User: The target is a PadR C-terminal domain-containing transcription regulator from Nostocales, possibly just one domain of it: MVPKKIILAELENHQKAHQKKLSTYHNLEQRYFQNPQELPESGKFQYLTLLNGISYETHWLAWCNQVMELLNQRIEK

The starting binder is this antibody Fv: VH: QITLKESGPTLVKPTQTLTLTCTVSGFSLKYYDVNWIRQPPGKALEWLGVILFYDYKLYNAAFMSRLTITKDNSKNQVVLTMNNMDPVDTATYYCARGKPYSPRSLADYWGQGTLVTVSS VL: DIQMTQSPSSLSASVGDRVTITCKASQDIFNSLAWYQQKPGKAPKLLIYDASTRFTGVPDRFSGSGYGTDFTFTISSLQPEDIATYFCQQLLYGNLTFGQGTKLEIK

Computed backbone of the complex, before any changes:
């Protein structure tokens, strides 16, 4: 039987990987997309792709948070 | 019950640095963001910035040069530091819990706010 | 920077009336819009996010709609406790701009 402690550690490792991706996307936004409305059309589409990546990673992290909260509430079981 | 409470000085002189502390309860800073928002008297709300649950910070471009947000998860505290205060910075300052949300942090629960007056 | 323009700036209505407030974004924000209620002397409360999704515990009389640049907030039957200022906020680009607010009063 896999202990809840090992499952939580695996979830934390996955969470850290997605956090790193999200930090990378935020850094790209700050460096290249401060004024997205002044970009040429191709740059605006690149920005929309970046926003989609931010959305994906944010939803993944929100899911991880829910799972980790549920597992911590059940730690005594 | 989710609560946030802003604390710090209520009167600051021009050019001084404002430091406000948000003390949170009922949720973990490991899993939730904290936003700072202000409201000048009789005016619109103004988003200042956010510290994300993994310590990444995003700032309103107009304030980026003089604004710092930090936190200590073990103390349940988030700290706003704003340099070079001016009378136009007189406002009620709020901290608000941010639910991690696509593509930005959604301010779902707010503190009661603290009025900071900047005058000679 | 995205500007959010609310209409009207103030509004007076009777209990039971249908109230409509609009918010216009200067650029396409898809559905990335929230609505807040701020009662006098109080902090804002989240009512609507994703343009049309009610936050937990928000009464059914509050609703939102819209996509792109034009958004509508509706109170289907105004109650005395709905006296407040209402704000929209865009949640898509950088500075996460608020509208200037709409002050709602009861006749």
């Amino acid at each position: 039987m896999v202990p809840k402690k090992i499952i939580l550690a695996e979830l934390e490792n996955h969470q850290k990987a997605h956090q790193k991706k999200l930090s990378t996307y935020h850094n790209l936004e700050q460096r290249y997309f401060q004024n997205p409305q002044e970009l040429p059309e191709s740059g605006k589409f690149q920005y929309l792709t970046l926003l989609n990546g931010i959305s994906y990673e944010t939803h993944w992290l929100a899911w991880c948070n829910q799972v980790m909260e549920l597992l911590n509430q059940r730690i005594e079981k | 019950q989710i609560t946030l409470k802003e604390s710090g000085p209520t009167l600051v002189k021009p050019t001084q640095t404002l430091t406000l502390t948000c003390t949170v309860s009922g949720f973990s800073l490991k899993y939730y963001d904290v936003n700072w928002i202000r409201q000048p008297p009789g005016k619109a709300l103004e988003w200042l910035g956010v510290i994300l649950f993994y310590d990444y910070k995003l700032y309103n471009a107009a304030f980026m040069s003089r604004l710092t947000i930090t936190k200590d998860n073990s103390k349940n505290q988030v700290v706003l530091t704003m340099n070079n205060m001016d009378p136009v910075d007189t406002a009620t300052y709020y901290c608000a819990r941010g639910k991690p949300y696509s593509p930005r942090s959604l301010a779902d629960y707010w503190g009661q706010g603290t009025l900071v007056t900047v005058s000679s | 920077d995205i500007q959010m323009t609310q209409s009207p700036s103030s509004l007076s209505a009777s209990v039971g009336d249908r109230v409509t407030i609009t918010c216009k974004a200067s650029q396409d924000i898809f559905n990335s819009l929230a609505w807040y209620q701020q009662k006098p002397g109080k902090a804002p409360k989240l009512l609507i996010y994703d343009a049309s999704t009610r936050f937990t515990g928000v009464p059914d009389r509050f609703s939102g709609s819209g996509y792109g640049t034009d958004f509508t907030f509706t109170i289907s039957s105004l109650q005395p406790e709905d006296i407040a200022t209402y704000f929209c906020q865009q949640l898509l680009y950088g500075n996460l701009t608020f509208g200037q607010g709409t002050k709602l009063e009861i006749k």

Where does it sit?

Advisor: It lies across a helical surface. VH meets the target around Gln19, His26 and Glu29, and from Leu61 to Asn72, while VL covers Pro36, Gln37, Tyr47, Leu48 and Leu51. Binder residues are marked VH or VL and numbered sequentially along each chain; unmarked residues are the target's. All structures and outcomes here are predicted rather than measured, and real binding may differ.

User: What happens with VH Tyr31 to Lys plus VL Tyr93 to Ile?

Advisor: Computed binding goes down, so the starting design remains the parent. VH Tyr31, in CDR-H1, rests against Asn65, Met68 and Glu69 and hydrogen-bonds to Asn72. VL Tyr93, in CDR-L3, lies against Pro36 and Tyr47. Losing these broad rings probably costs packing, but the mutant cannot be placed reliably, and neither change can be blamed alone.

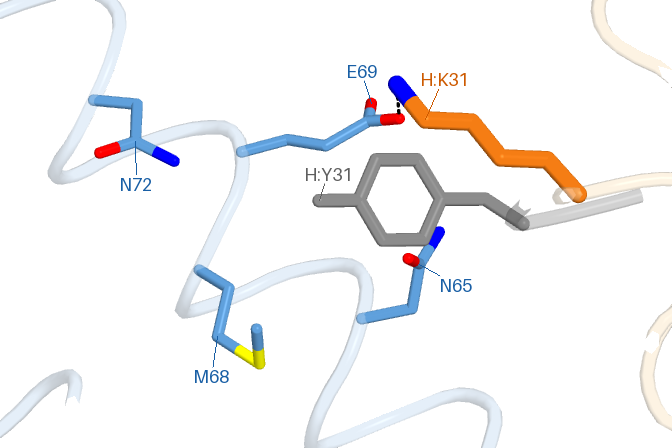
VH Tyr31 to Lys, with the old side chain gray, the new one orange, and target Asn65, Met68, Glu69 and Asn72 blue. In every panel, a dashed line is a polar contact in that particular model; a bond that most other predictions lack is treated as absent in the text.

User: And VH Ser102 to Asp?

Advisor: This mutant is expected to be a weaker binder. The CDR-H3 serine only grazes Ser55 and Thr58. A charge may be hard to accommodate there, though the mutant's position is too uncertain to say.

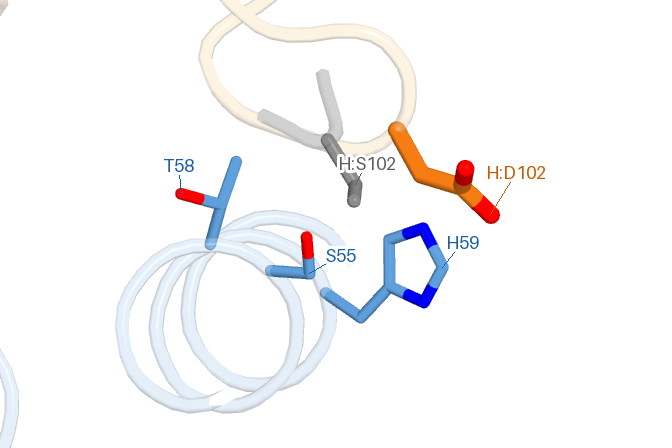
VH Ser102 to Asp, overlaid on the parent's pose, with target Ser55, Thr58 and His59.

User: What about VL Gly94 to Pro?

Advisor: The modelled interface improves, and this mutant becomes the parent. Glycine makes no consistent contact, whereas proline sits against Glu29 and may also stiffen CDR-L3. Elsewhere, VH Phe53 reaches Gln15 and VH Pro100 reaches Ala62, although VH Tyr54 loses its hydrogen bond to His26.

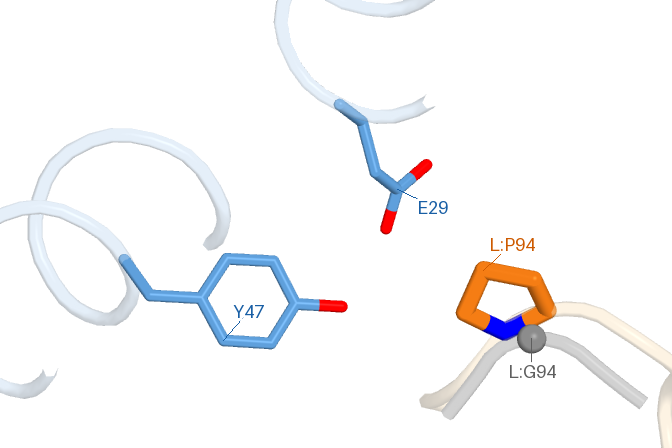
VL Gly94 to Pro, with target Glu29 and Tyr47.

User: How does VH Leu52 to Phe with VL Pro94 to Thr compare?

Advisor: Computed binding is about the same, and the parent stays. In CDR-H2, leucine brushes His26, while phenylalanine finds no lasting partner. Threonine only skims Glu29 and Tyr47. The binder shifts, and VH Tyr31 trades its hydrogen bond to Asn72 for one to Glu69, so gains and losses may cancel.

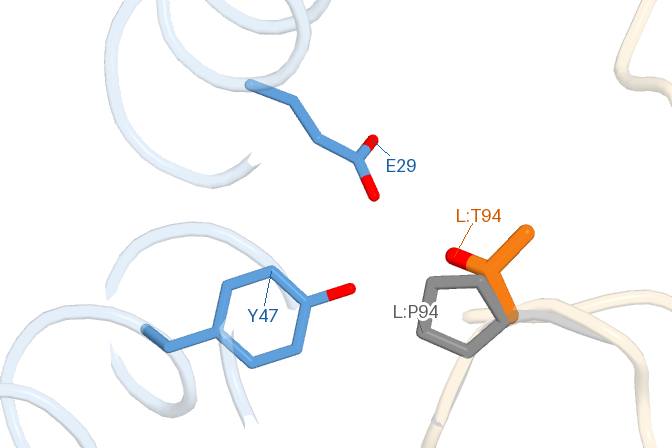
VL Pro94 to Thr, with the parent overlaid on the new pose, beside target Glu29 and Tyr47.

User: What about VH Arg104 to Ser with VL Gln27 to Thr?

Advisor: The modelled interface deteriorates sharply. In the parent, VH Arg104 in CDR-H3 forms a salt bridge with Glu29, and VL Gln27 in CDR-L1 lies against Gln37. The mutant has no dependable placement. Serine cannot supply the positive charge, a plausible cause, but this pair does not separate the two changes.

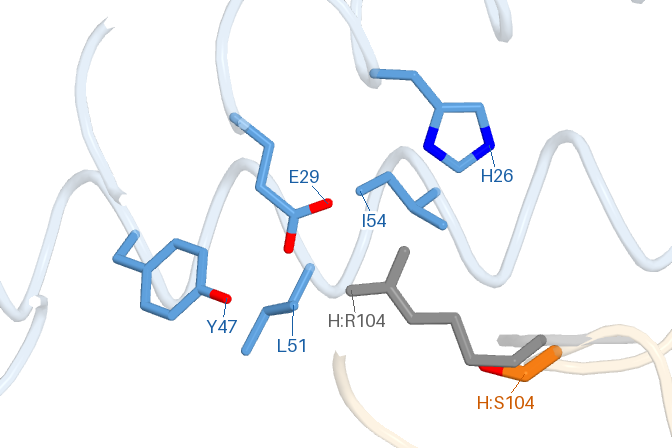
VH Arg104 to Ser, overlaid on the parent's pose, with target residues including Glu29 and Tyr47.

User: And VH Arg104 to Asn alone?

Advisor: Computed binding goes down steeply, and the model settles on no clear arrangement. Asparagine is polar but short and neutral, so hydrogen-bonding ability apparently cannot replace arginine's reach and charge at Glu29.

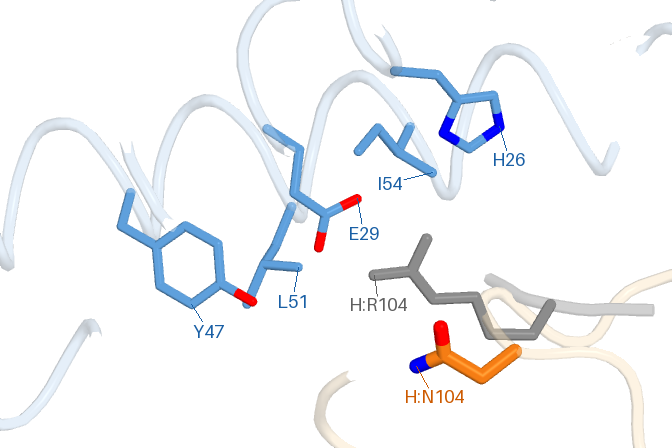
VH Arg104 to Asn, with target His26, Glu29, Tyr47, Leu51 and Ile54.

User: What does VH Arg104 to Ile do?

Advisor: It is expected to give a much weaker binder, again without a trustworthy pose. A hydrophobic side chain is no substitute either. Every replacement tried here removes the charge that pairs with Glu29, which suggests that this salt bridge anchors the interface.

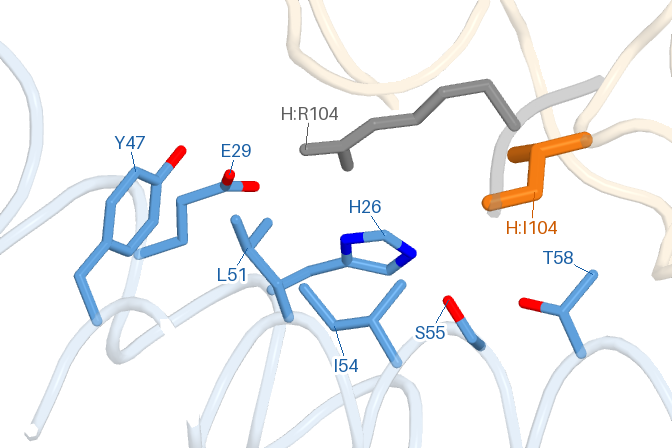
VH Arg104 to Ile, overlaid on the parent's pose, with target residues including Glu29, Leu51 and Ile54.

User: How about VH Tyr54 to Ile?

Advisor: Computed binding holds roughly level, and the change is not kept. This CDR-H2 tyrosine leans on Gln19; isoleucine keeps that contact and adds Leu22. Elsewhere, VH Arg104 gains a hydrogen bond to Tyr47 while VH Tyr31 loses its bond to Asn72. Nonpolar bulk seems sufficient at VH position 54.

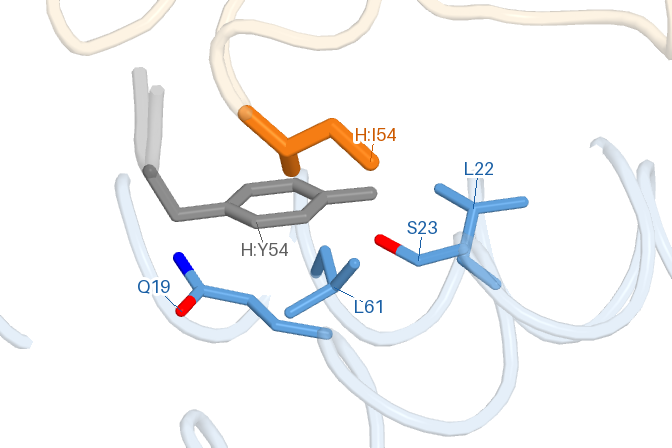
VH Tyr54 to Ile, with target Gln19, Leu22, Ser23 and Leu61.

User: And VH Pro100 to Leu?

Advisor: Computed binding goes up. The CDR-H3 proline rests only on Ala62, whereas leucine spreads across Thr58, Leu61 and Ala62, and VH Ser102 now meets His59. The longer side chain probably covers this largely nonpolar patch better. The parent now carries VH Leu100 and VL Pro94.

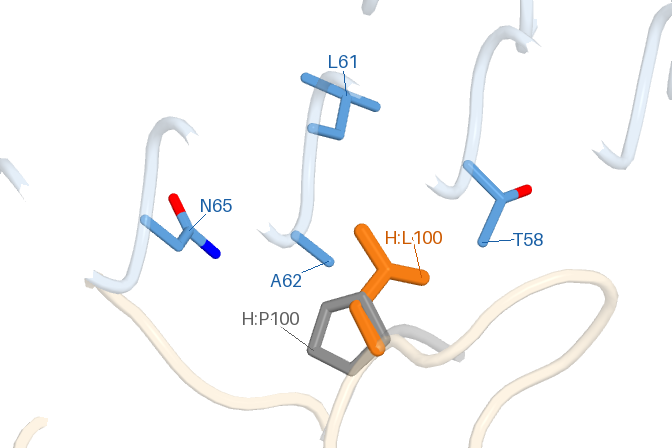
VH Pro100 to Leu, with target Thr58, Leu61, Ala62 and Asn65.

User: What happens with VH Lys99 to Ser?

Advisor: The modelled interface deteriorates. Lysine makes only glancing contact with Gln66, and serine has no stable contact. VH Ser102 also loses its packing and hydrogen bond with Ser55, so the lysine may matter indirectly, by supporting the shape of CDR-H3.

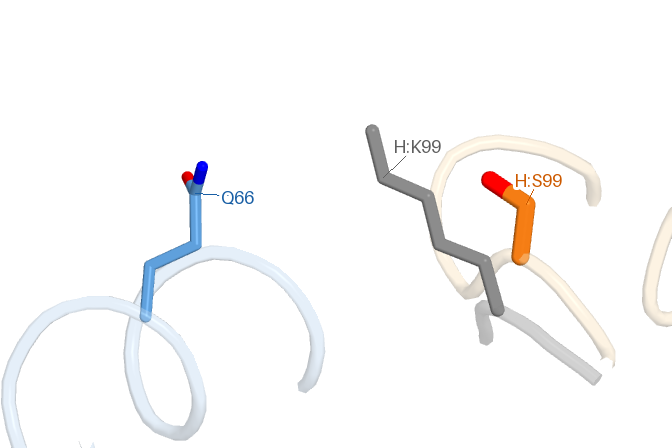
VH Lys99 to Ser, with target Gln66.

User: What about VH Tyr31 to Arg with VH Leu58 to Asn?

Advisor: A weaker binder is expected. Arginine keeps the backbone hydrogen bond to Asn65 and still lies against Glu69, but gives up Met68 and Asn72. In CDR-H2, leucine's packing against His26 dwindles to a light touch with asparagine. Either loss could contribute.

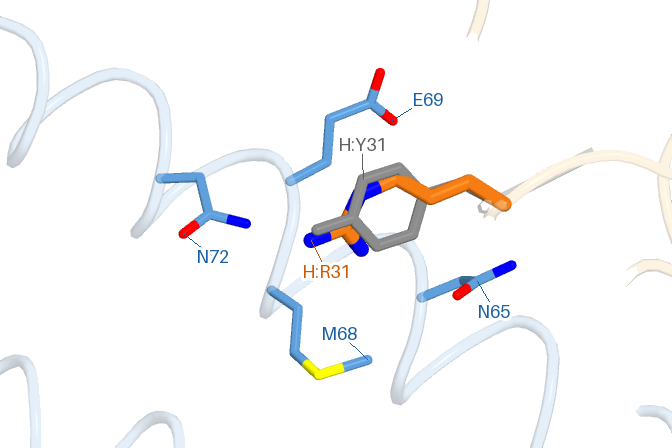
VH Tyr31 to Arg, with target Asn65, Met68, Glu69 and Asn72.

User: And VH Tyr54 to Gln?

Advisor: Computed binding goes down a long way. In this parent, tyrosine contacts Gln19 and Leu61. Glutamine instead meets Leu22 and hydrogen-bonds to His26, but the binder moves, and VH Tyr31 loses Met68 and Asn72. Since isoleucine is tolerated in an earlier parent, the likely problem is lost hydrophobic character, which the new hydrogen bond does not repay.

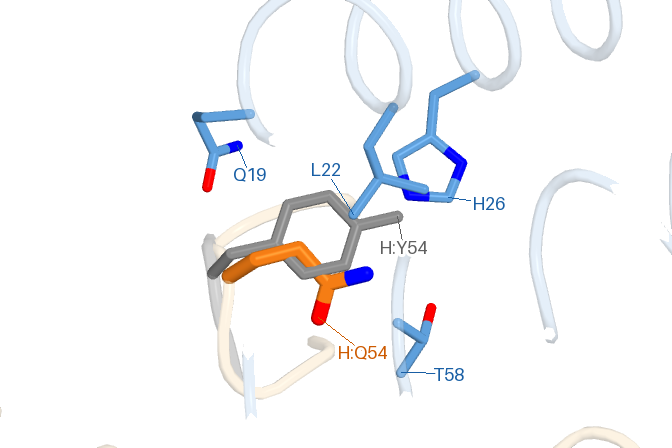
VH Tyr54 to Gln, with the parent overlaid on the new pose, beside target Gln19, Leu22, His26 and Thr58.

User: How does VH Leu100 to Trp fare?

Advisor: The modelled interface deteriorates. Tryptophan retains Thr58 but loses leucine's contacts with Leu61 and Ala62, and VH Ser102 comes away from Ser55 and His59. The large, rigid ring probably fits poorly and disturbs the loop.

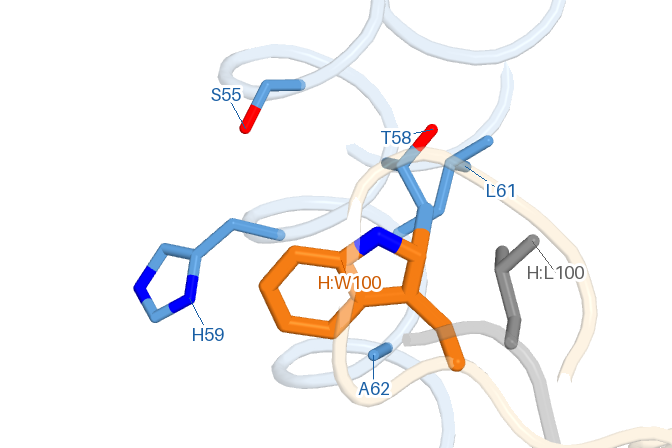
VH Leu100 to Trp, with target Ser55, Thr58, His59, Leu61 and Ala62.

User: What about VH Phe53 to Gln with VL Pro94 to Asn?

Advisor: Computed binding goes down. The CDR-H2 phenylalanine lies against Gln15 and Asn65, while glutamine contacts Leu61 and hydrogen-bonds to Asn65. Asparagine merely brushes Glu29, where proline packs. The backbone hydrogen bonds from VH Tyr31 to Asn65 and VH Pro103 to Thr58 also disappear. New polar contacts apparently fail to compensate, though each change's share is unknown.

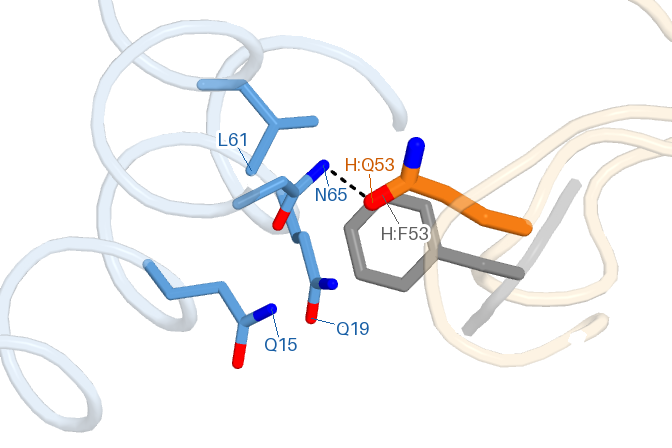
VH Phe53 to Gln, with target Gln15, Gln19, Leu61 and Asn65.

User: And VH Tyr54 to Phe with VH Tyr101 to Gly?

Advisor: This mutant is expected to be a stronger binder and becomes the parent. Phenylalanine keeps Gln19 and exchanges Leu61 for Leu22, consistent with a nonpolar preference. In CDR-H3, VH Tyr101 hardly reaches Thr58, whereas glycine hydrogen-bonds to His59 through its backbone, perhaps because it bends more freely. VH Tyr32 loses its hold on Glu69. The gain belongs to the pair, since neither change appears alone.

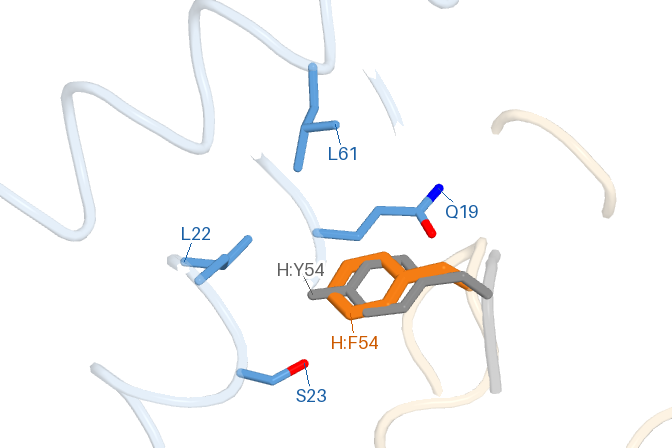
VH Tyr54 to Phe, with target Gln19, Leu22, Ser23 and Leu61.

User: What happens with VH Leu100 to Ala plus VL Tyr93 to Trp?

Advisor: The modelled interface deteriorates severely. In the parent, the leucine rests on Ala62 and Gln66, and the tyrosine on Pro36 and Tyr47. Alanine may be too small and tryptophan too bulky, but the mutant's placement is unreliable and the effects cannot be separated.

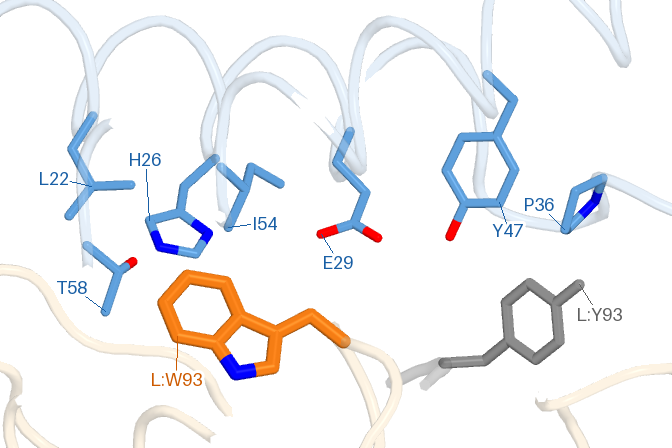
VL Tyr93 to Trp, overlaid on the parent's pose, with target residues including Glu29, Pro36 and Tyr47.

User: Which design is best overall, and what does this target want?

Advisor: The best combines VL Gly94 to Pro with VH Tyr54 to Phe, VH Pro100 to Leu and VH Tyr101 to Gly: VH: QITLKESGPTLVKPTQTLTLTCTVSGFSLKYYDVNWIRQPPGKALEWLGVILFFDYKLYNAAFMSRLTITKDNSKNQVVLTMNNMDPVDTATYYCARGKLGSPRSLADYWGQGTLVTVSS VL: DIQMTQSPSSLSASVGDRVTITCKASQDIFNSLAWYQQKPGKAPKLLIYDASTRFTGVPDRFSGSGYGTDFTFTISSLQPEDIATYFCQQLLYPNLTFGQGTKLEIK

Its computed binding is far above the starting design's, and its interface is predicted with moderate confidence.

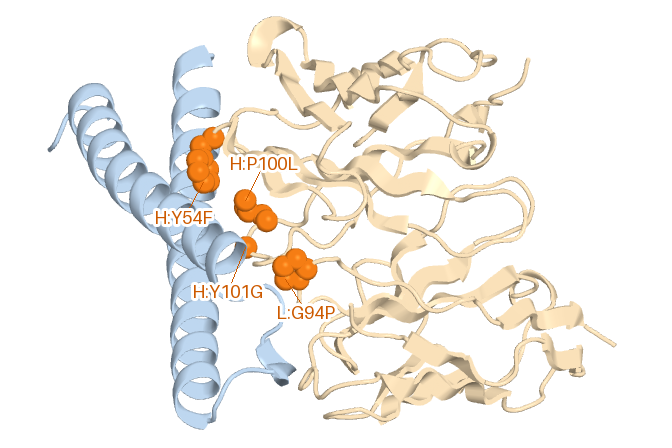
The whole final complex, with the target pale blue, the binder pale orange and the side chains that differ from the start as orange spheres.

Most clearly, the predictions favor VH Arg104 as a long, positive partner for Glu29. They also favor a hydrophobic side chain at VH 54, beside Gln19 and Leu22, and a medium-sized aliphatic one at VH 100, over Ala62. Proline suits VL 94, and glycine suits VH 101, at least alongside VH Phe54. Paired changes give less direct support for keeping the rings of VH Tyr31, VH Phe53 and VL Tyr93, and VH Leu58 against His26.

The predictions disfavor neutral replacements at VH 104, glutamine at VH 54, tryptophan at VH 100, aspartate at VH 102 and serine at VH 99. Those last two positions show that a loop residue can matter even when its own contact with the target is light.